Fitting a nanobody to the surface of MftB

How does a protein grip a surface that offers so few handles? The site considered here, on the mycofactocin biosynthesis chaperone MftB from Actinomycetota, includes a helix where tiny alanines and glycines sit among acidic side chains, with loops alongside. Small residues offer little to wrap around, and charged ones are costly to pull out of water.

The target sequence: MEDRGLPEVVRLKDARGERPENAAGIGAFWYEPEVWTLPISPAARVLYAGLCSFLAQGEVNRKDLRGTLKDHPDAAIADALGELVGKGLLRPVPDAAGASYEVRSARETER

The starting nanobody (VHH): EVQLVESGGGVVQPGGSLRLSCAASGFTFSNHYMYWYRQAAGIERELIASILTTGRINYVDSVKGRFTISRDNSENTMYLQMNSLRAEDTGLYYCASLNFWGSRSEPPGTMYWGQGTLVTVSS

Structure prediction before any mutation:
Amino acid sequence: MEDRGLPEVVRLKDARGERPENAAGIGAFWYEPEVWTLPISPAARVLYAGLCSFLAQGEVNRKDLRGTLKDHPDAAIADALGELVGKGLLRPVPDAAGASYEVRSARETER
Amino acid sequence: EVQLVESGGGVVQPGGSLRLSCAASGFTFSNHYMYWYRQAAGIERELIASILTTGRINYVDSVKGRFTISRDNSENTMYLQMNSLRAEDTGLYYCASLNFWGSRSEPPGTMYWGQGTLVTVSS
């Protein structure tokens, strides 16, 4: 049996810049409240915030990626990720070892 | 070998229309997210439209209502219908593909790019 769809590991690079005064979060985990006002789907919004929680680790494995959108199929998680790429909140970067993305600031991606 | 080849660019007057095509080969087209980017002189390449594997479509505000993205999975081709063109739409238009699901020969998360097709809107 083969685990299809999602990458085994997604690497994350923090490209959000300095933590703003209005950041929400606990400890090293933080996110920009502007994410809640962006014109993106609820799933994409939750995925983005979830990915921010893994930035200190620099990666998220498949199990934890699925956990960000519990009760959603892998295809919905993948589509949320594709939406984040399309809106500029994630930027794919070349990586011979697999999927790698810069996580970009919600303040800098507003239209 | 993955290839994305844009076509349909040209010179058009303000208010005119163009239809861009992106012919894809070397991957399972229906499993890839597809994007249109444009680059004006002196500006970073910017995303303008996207179409996901489920058919979900997104546009940036500057093109909403004027541009329509579509895909034909049976022809491995993505399109951009550009109406009501303005001088600020001038630039090099790139097709891009995101290989999120991966393939046997390629790691997942790979972004592929075409060479671009030039659109010039001038009176």

Every structure and binding effect here is computed, not measured. Each step makes one mutation in the parent sequence, meaning the best design so far. Residues are numbered sequentially along each chain, not by an antibody scheme, and CDR1 to CDR3 are the nanobody's variable loops.

1. F to Q at position 100 changes CDR3 of the starting design, which cannot be placed reliably on the target. The binder is now predicted to bind less readily, so F100 stays. The variant's placement is also uncertain, leaving no contacts to explain the result.

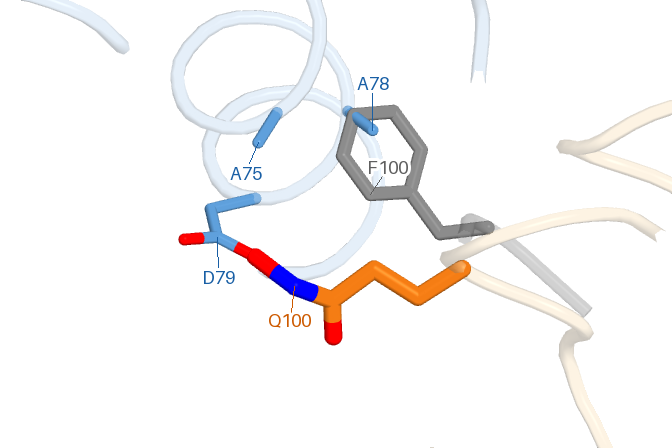
F to Q at position 100 near target A75, A78 and D79, with the old binder laid onto the new pose, the old side chain gray, the new one orange and target residues blue. In every panel, a dashed line is a polar contact in that particular model; some don't hold up in repeat predictions, and the text doesn't count them.

2. L to P at position 98 alters another CDR3 residue whose contacts are unknown. In the prediction, this seems to hurt binding, and it is dropped. There is still no trustworthy pose, though proline may distort the base of the loop.

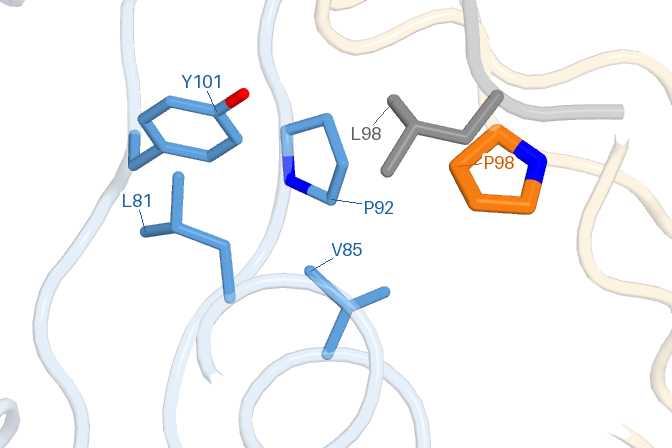
L to P at position 98, with target L81, V85, P92 and Y101.

3. G to S at position 102 adds a side chain to CDR3, at a spot with no known partner. Predicted recognition of the target improves, and this becomes the parent sequence. The complex is now well defined, with a hydrogen bond between the backbones of binder S102 and target G5. Glycine could make that bond too, so serine probably helps by limiting the loop's flexibility.

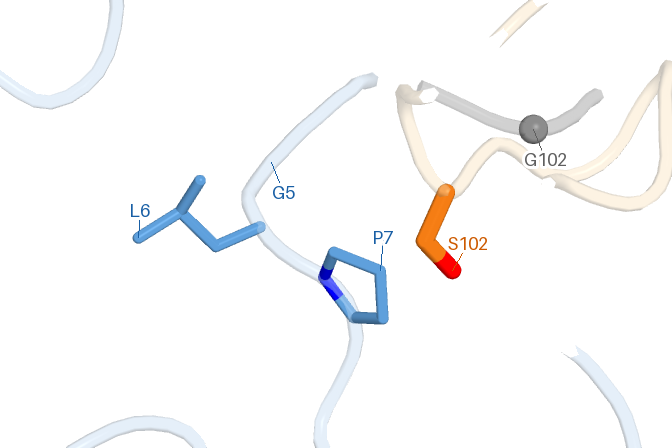
G to S at position 102, with target G5, L6 and P7.

4. N to Y at position 58 enlarges a CDR2 residue that only grazes target E83. Computed affinity holds about steady, and N58 stays. The ring rests against target G86 and K87 with no evident benefit.

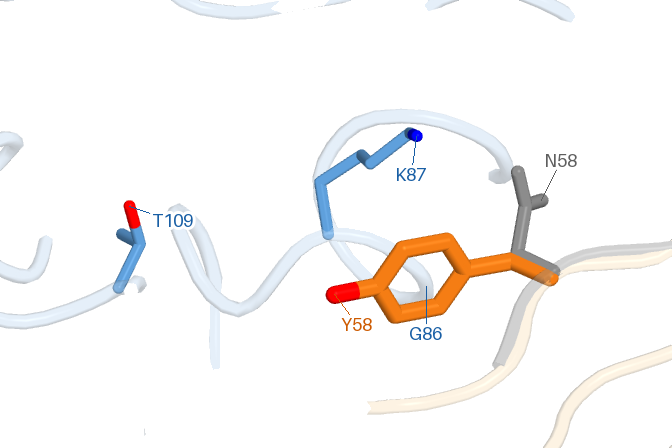
N to Y at position 58 near target G86, K87 and T109, with the old binder laid onto the new pose.

5. S to D at position 105 puts a charge on a CDR3 residue with no lasting target contact. This is predicted to roughly preserve affinity, and it is not kept. Aspartate finds no partner either, which may explain the indifference.

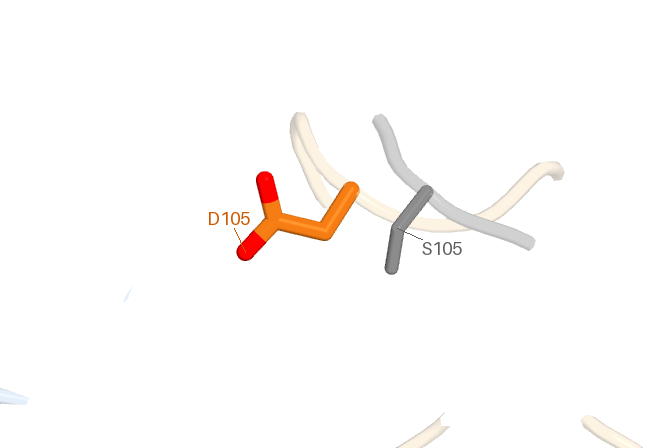
S to D at position 105, with no target residue close enough to draw.

6. L to S at position 52 shrinks a CDR2 side chain that lies against target D79 and G82. The modelled variant engages the target far more strongly and becomes the parent sequence. Serine merely brushes D79, but other contacts shift: binder Y33 leaves target A78 to lie against D79, binder T54 stops packing on D79, and binder F100 reaches target I77. Removing bulk may let the whole binding face settle better on the helix.

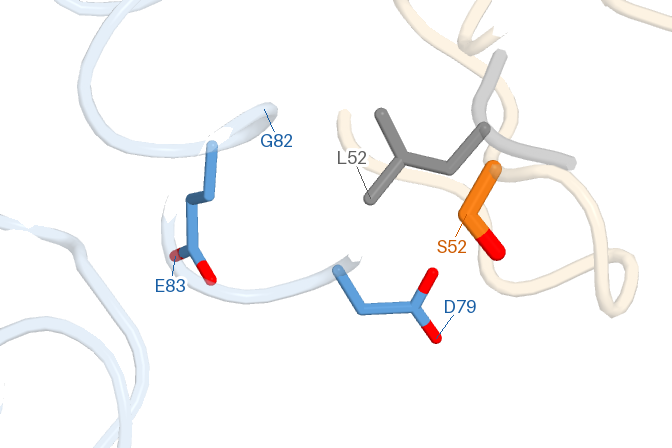
L to S at position 52, with target D79, G82 and E83.

7. Y to K at position 33 replaces a CDR1 ring that covers target D79 and G82. The binder is now expected to bind less readily, so Y33 stays. Lysine still touches G82 and hydrogen bonds to the D79 backbone, but forms no salt bridge. Binder Y37 gains a bond to the backbone of target G86, while binder F100 loses target I77. The new bonds apparently cannot replace the ring's broad contact.

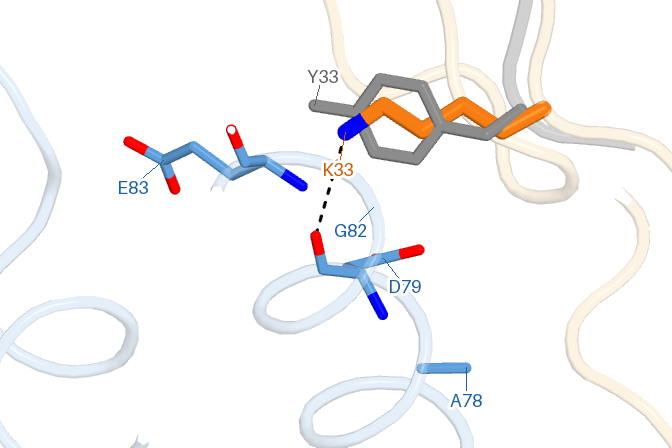
Y to K at position 33, with target A78, D79, G82 and E83.

8. Y to N at position 33 swaps the same ring over target D79 and G82 for a short amide. This seems to hurt modelled binding and is set aside. Asparagine only skims target A78 and G82, and is probably too short to cover the helix. Binder L98 gains target P92, but binder F100 again loses target I77.

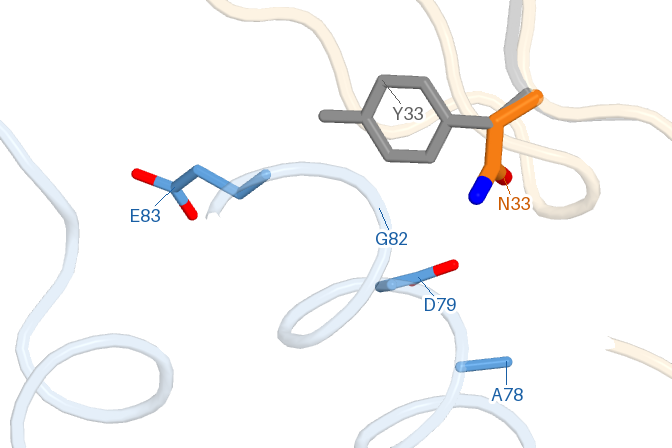
Y to N at position 33, with target A78, D79, G82 and E83.

9. S to Y at position 52 puts a ring where serine lightly touches target D79. Predicted recognition is far poorer than in the parent sequence, which keeps S52. Tyrosine presses on target D79, G82 and E83 and hydrogen bonds to the E83 backbone. Yet binder Y33 returns to target A78 and binder F100 leaves target I77, much as with leucine here. Bulk at this position seems to force a less favorable fit, whatever contacts it adds.

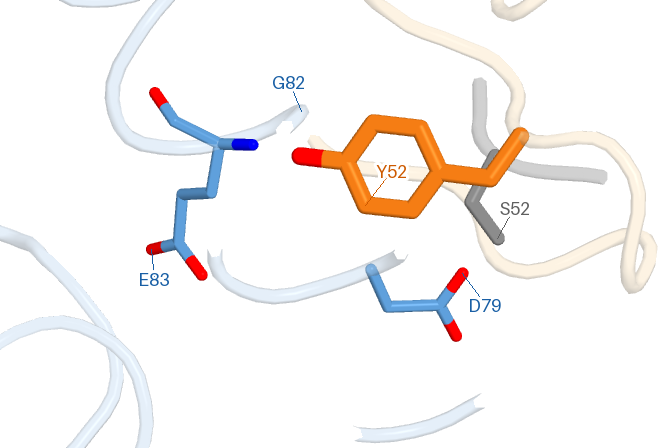
S to Y at position 52, with target D79, G82 and E83.

10. Y to E at position 33 trades the ring on target D79 and G82 for an acid. Computed affinity goes down, and the mutation is dropped. Glutamate holds only G82, and binder Y35 slips from target G82 and G86 to V85, although binder R56 and N58 gain contacts. Repulsion from the acidic helix may contribute, but losses with positive, neutral and negative replacements point to the missing ring.

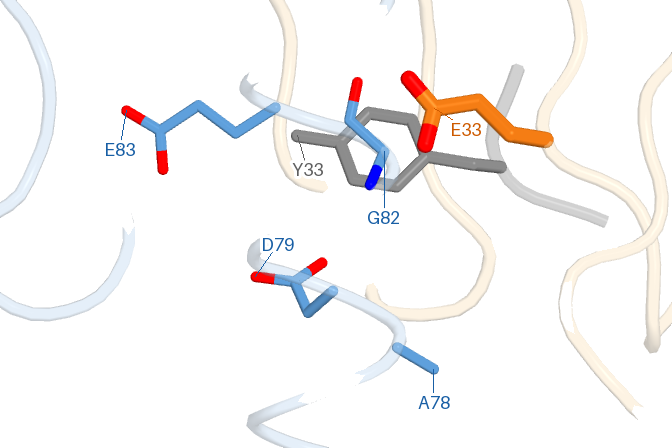
Y to E at position 33, with target A78, D79, G82 and E83.

11. Y to L at position 35 changes a CDR1 residue that lies across target G82 and G86 and hydrogen bonds to the G82 backbone. Compared with the parent sequence, this is predicted to reduce affinity sharply, so Y35 stays. Leucine scarcely reaches target V85, and binder F100 moves from target L6, P7 and I77 to G82, V85 and Y101. Glycines leave a helix's backbone exposed, which likely suits a flat ring tipped with a hydroxyl.

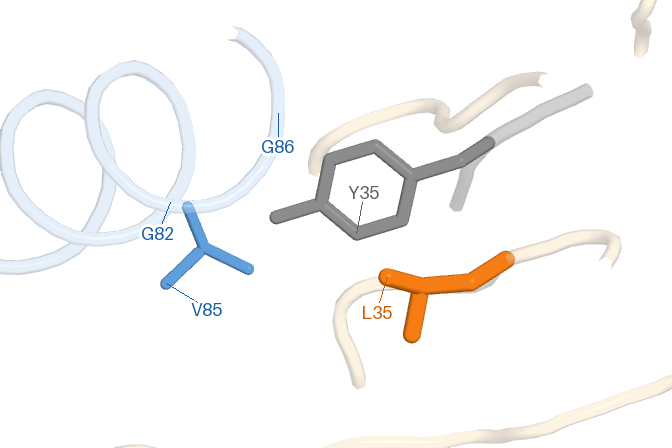
Y to L at position 35, with target G82, V85 and G86.

12. G to Y at position 109 enlarges a CDR3 residue in faint contact with target P92 and Y101. The modelled variant engages the target far less strongly and is discarded. Tyrosine lies against target P7, G98 and A99, while binder P108 loses its hold on P7 and A99. The ring appears to displace its neighbor, and the loop may also need glycine's freedom to bend here.

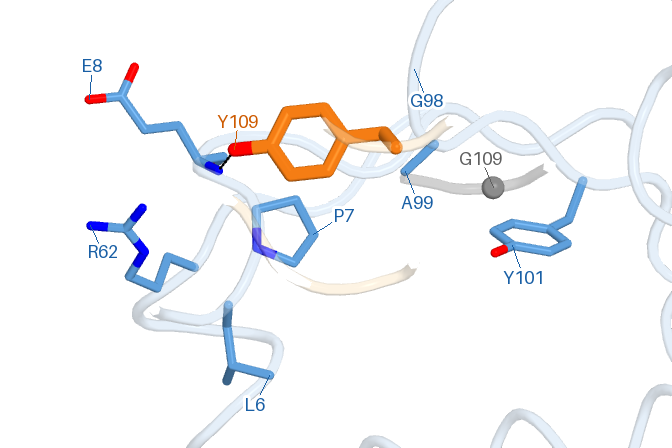
G to Y at position 109, with target residues including P7, G98, A99 and Y101.

13. T to R at position 28 adds a positive charge to a CDR1 position with no regular partner. The binder is predicted to bind about as before, and T28 stays. Arginine forms a salt bridge with target E2, but pairing so near a chain end may barely repay the lost water and mobility.

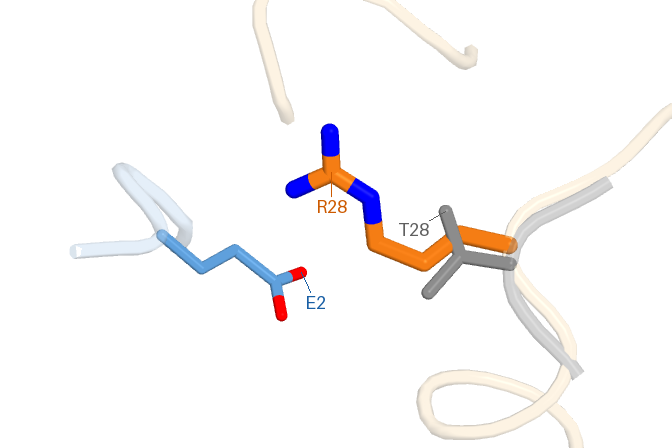
T to R at position 28, with target E2.

14. F to V at position 100 trims a CDR3 side chain nestled among target L6, P7, L65, I77, A78 and L81. This seems to help computed binding, and the variant becomes the parent sequence. Valine keeps only A78, while binder S52 closes on target D79 and binder L98 on target P92. A compact hydrophobic residue may let its neighbors sit closer. Glutamine, tried in the starting design, is also smaller than phenylalanine but perhaps too polar.

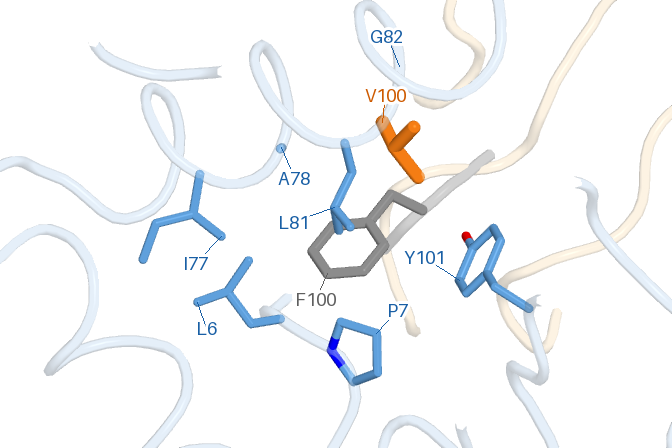
F to V at position 100, with target residues including L6, P7, I77, A78 and L81.

15. N to E at position 58 places an acid where asparagine just reaches target E83. Predicted recognition about equals that of the parent sequence, which is retained. Like charges now sit close together, so this position may be exposed enough for water to screen them.

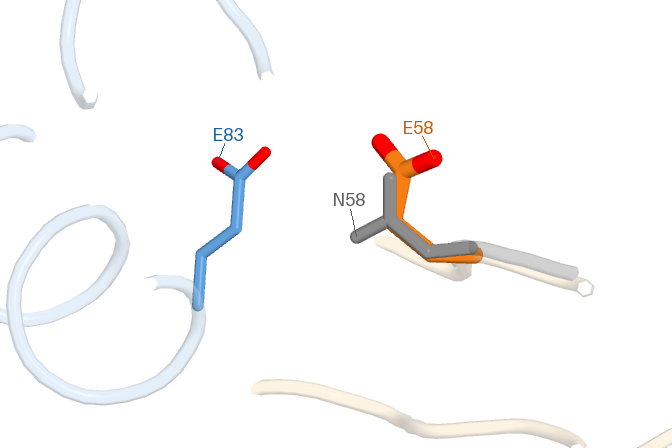
N to E at position 58, with target E83.

16. S to I at position 105 removes a CDR3 hydroxyl that, in the current parent sequence, hydrogen bonds to target E2. Expected affinity holds roughly steady, and S105 stays. Isoleucine makes no persistent contact, again suggesting that bonds to E2 are worth little.

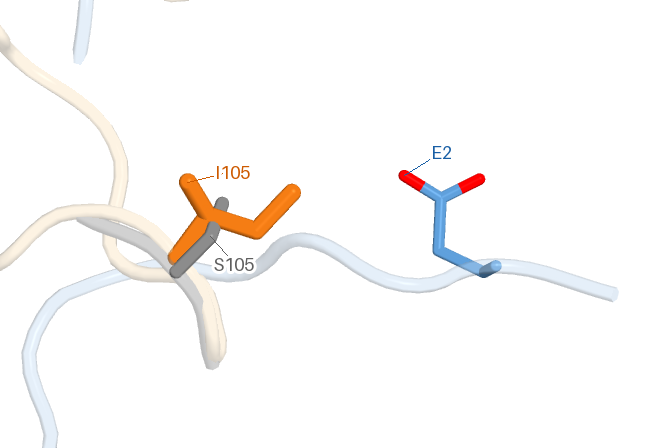
S to I at position 105, with target E2.

17. T to N at position 54 exchanges a CDR2 residue that hydrogen bonds to target D79. This is predicted to leave affinity about the same, and it is not kept. Asparagine makes the bond too, which probably suffices, although binder S52 eases away from D79.

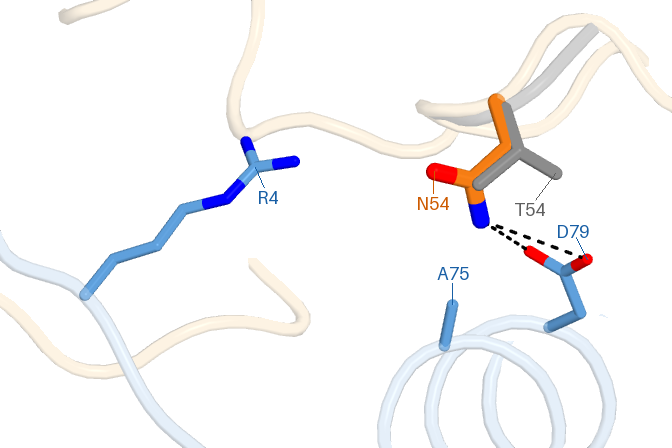
T to N at position 54, with target R4, A75 and D79.

18. S to H at position 102 enlarges the CDR3 residue whose backbone pairs with target G5. The modelled variant engages the target about as strongly as the parent sequence, so S102 stays. The backbone bond survives, fitting the idea that having a side chain here matters more than which one.

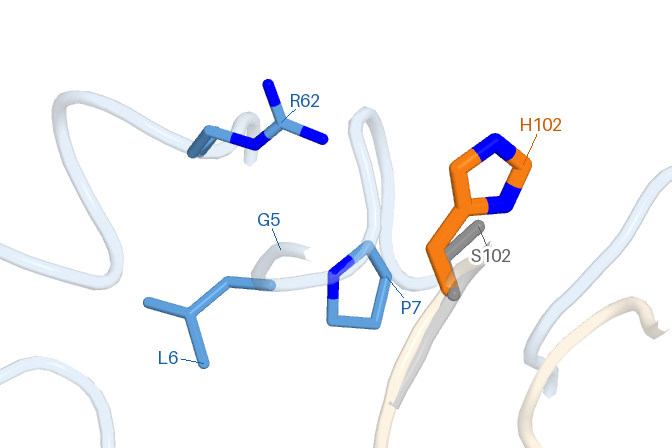
S to H at position 102, with target G5, L6, P7 and R62.

The best design overall carries G to S at position 102, L to S at position 52 and F to V at position 100. It has a confidently modelled interface and is predicted to bind far better than the start.

Its sequence: EVQLVESGGGVVQPGGSLRLSCAASGFTFSNHYMYWYRQAAGIERELIASISTTGRINYVDSVKGRFTISRDNSENTMYLQMNSLRAEDTGLYYCASLNVWSSRSEPPGTMYWGQGTLVTVSS

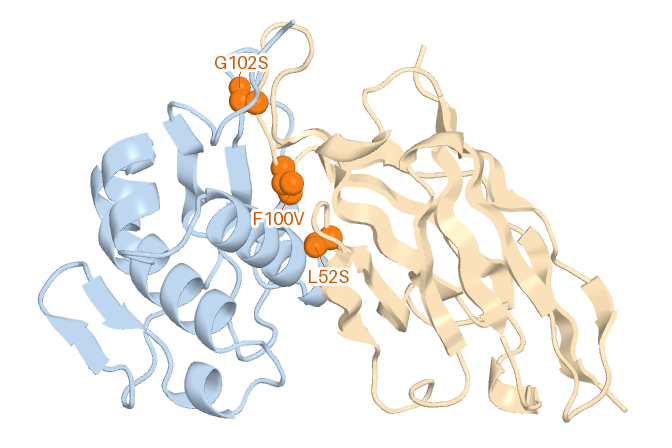
The whole final complex, with the target pale blue, the binder pale orange and side chains that differ from the start as orange spheres.

So what does MftB want from a binder? Along the helix, the predictions favor tyrosines at binder positions 33 and 35, covering target D79, G82 and G86. Beside them they favor a small residue at position 52, where serine joins binder T54 and R56 in polar contacts with target D79.

In CDR3, they favor a compact hydrophobic residue at 100, serine or histidine over glycine at 102, leucine over proline at 98, and glycine over tyrosine at 109. Binder L98 and M111 cover target V85 and P92, while binder W101 spans the target's N-terminal loop and helix, though no step tests W101 or M111.

Binder positions 28, 58 and 105 tolerate the mutations tried but gain nothing from them. Above all, the predictions argue against adding bulk at 52 or 109 and against giving up the tyrosine at 35 or, less severely, at 33, even when the replacement makes new contacts of its own.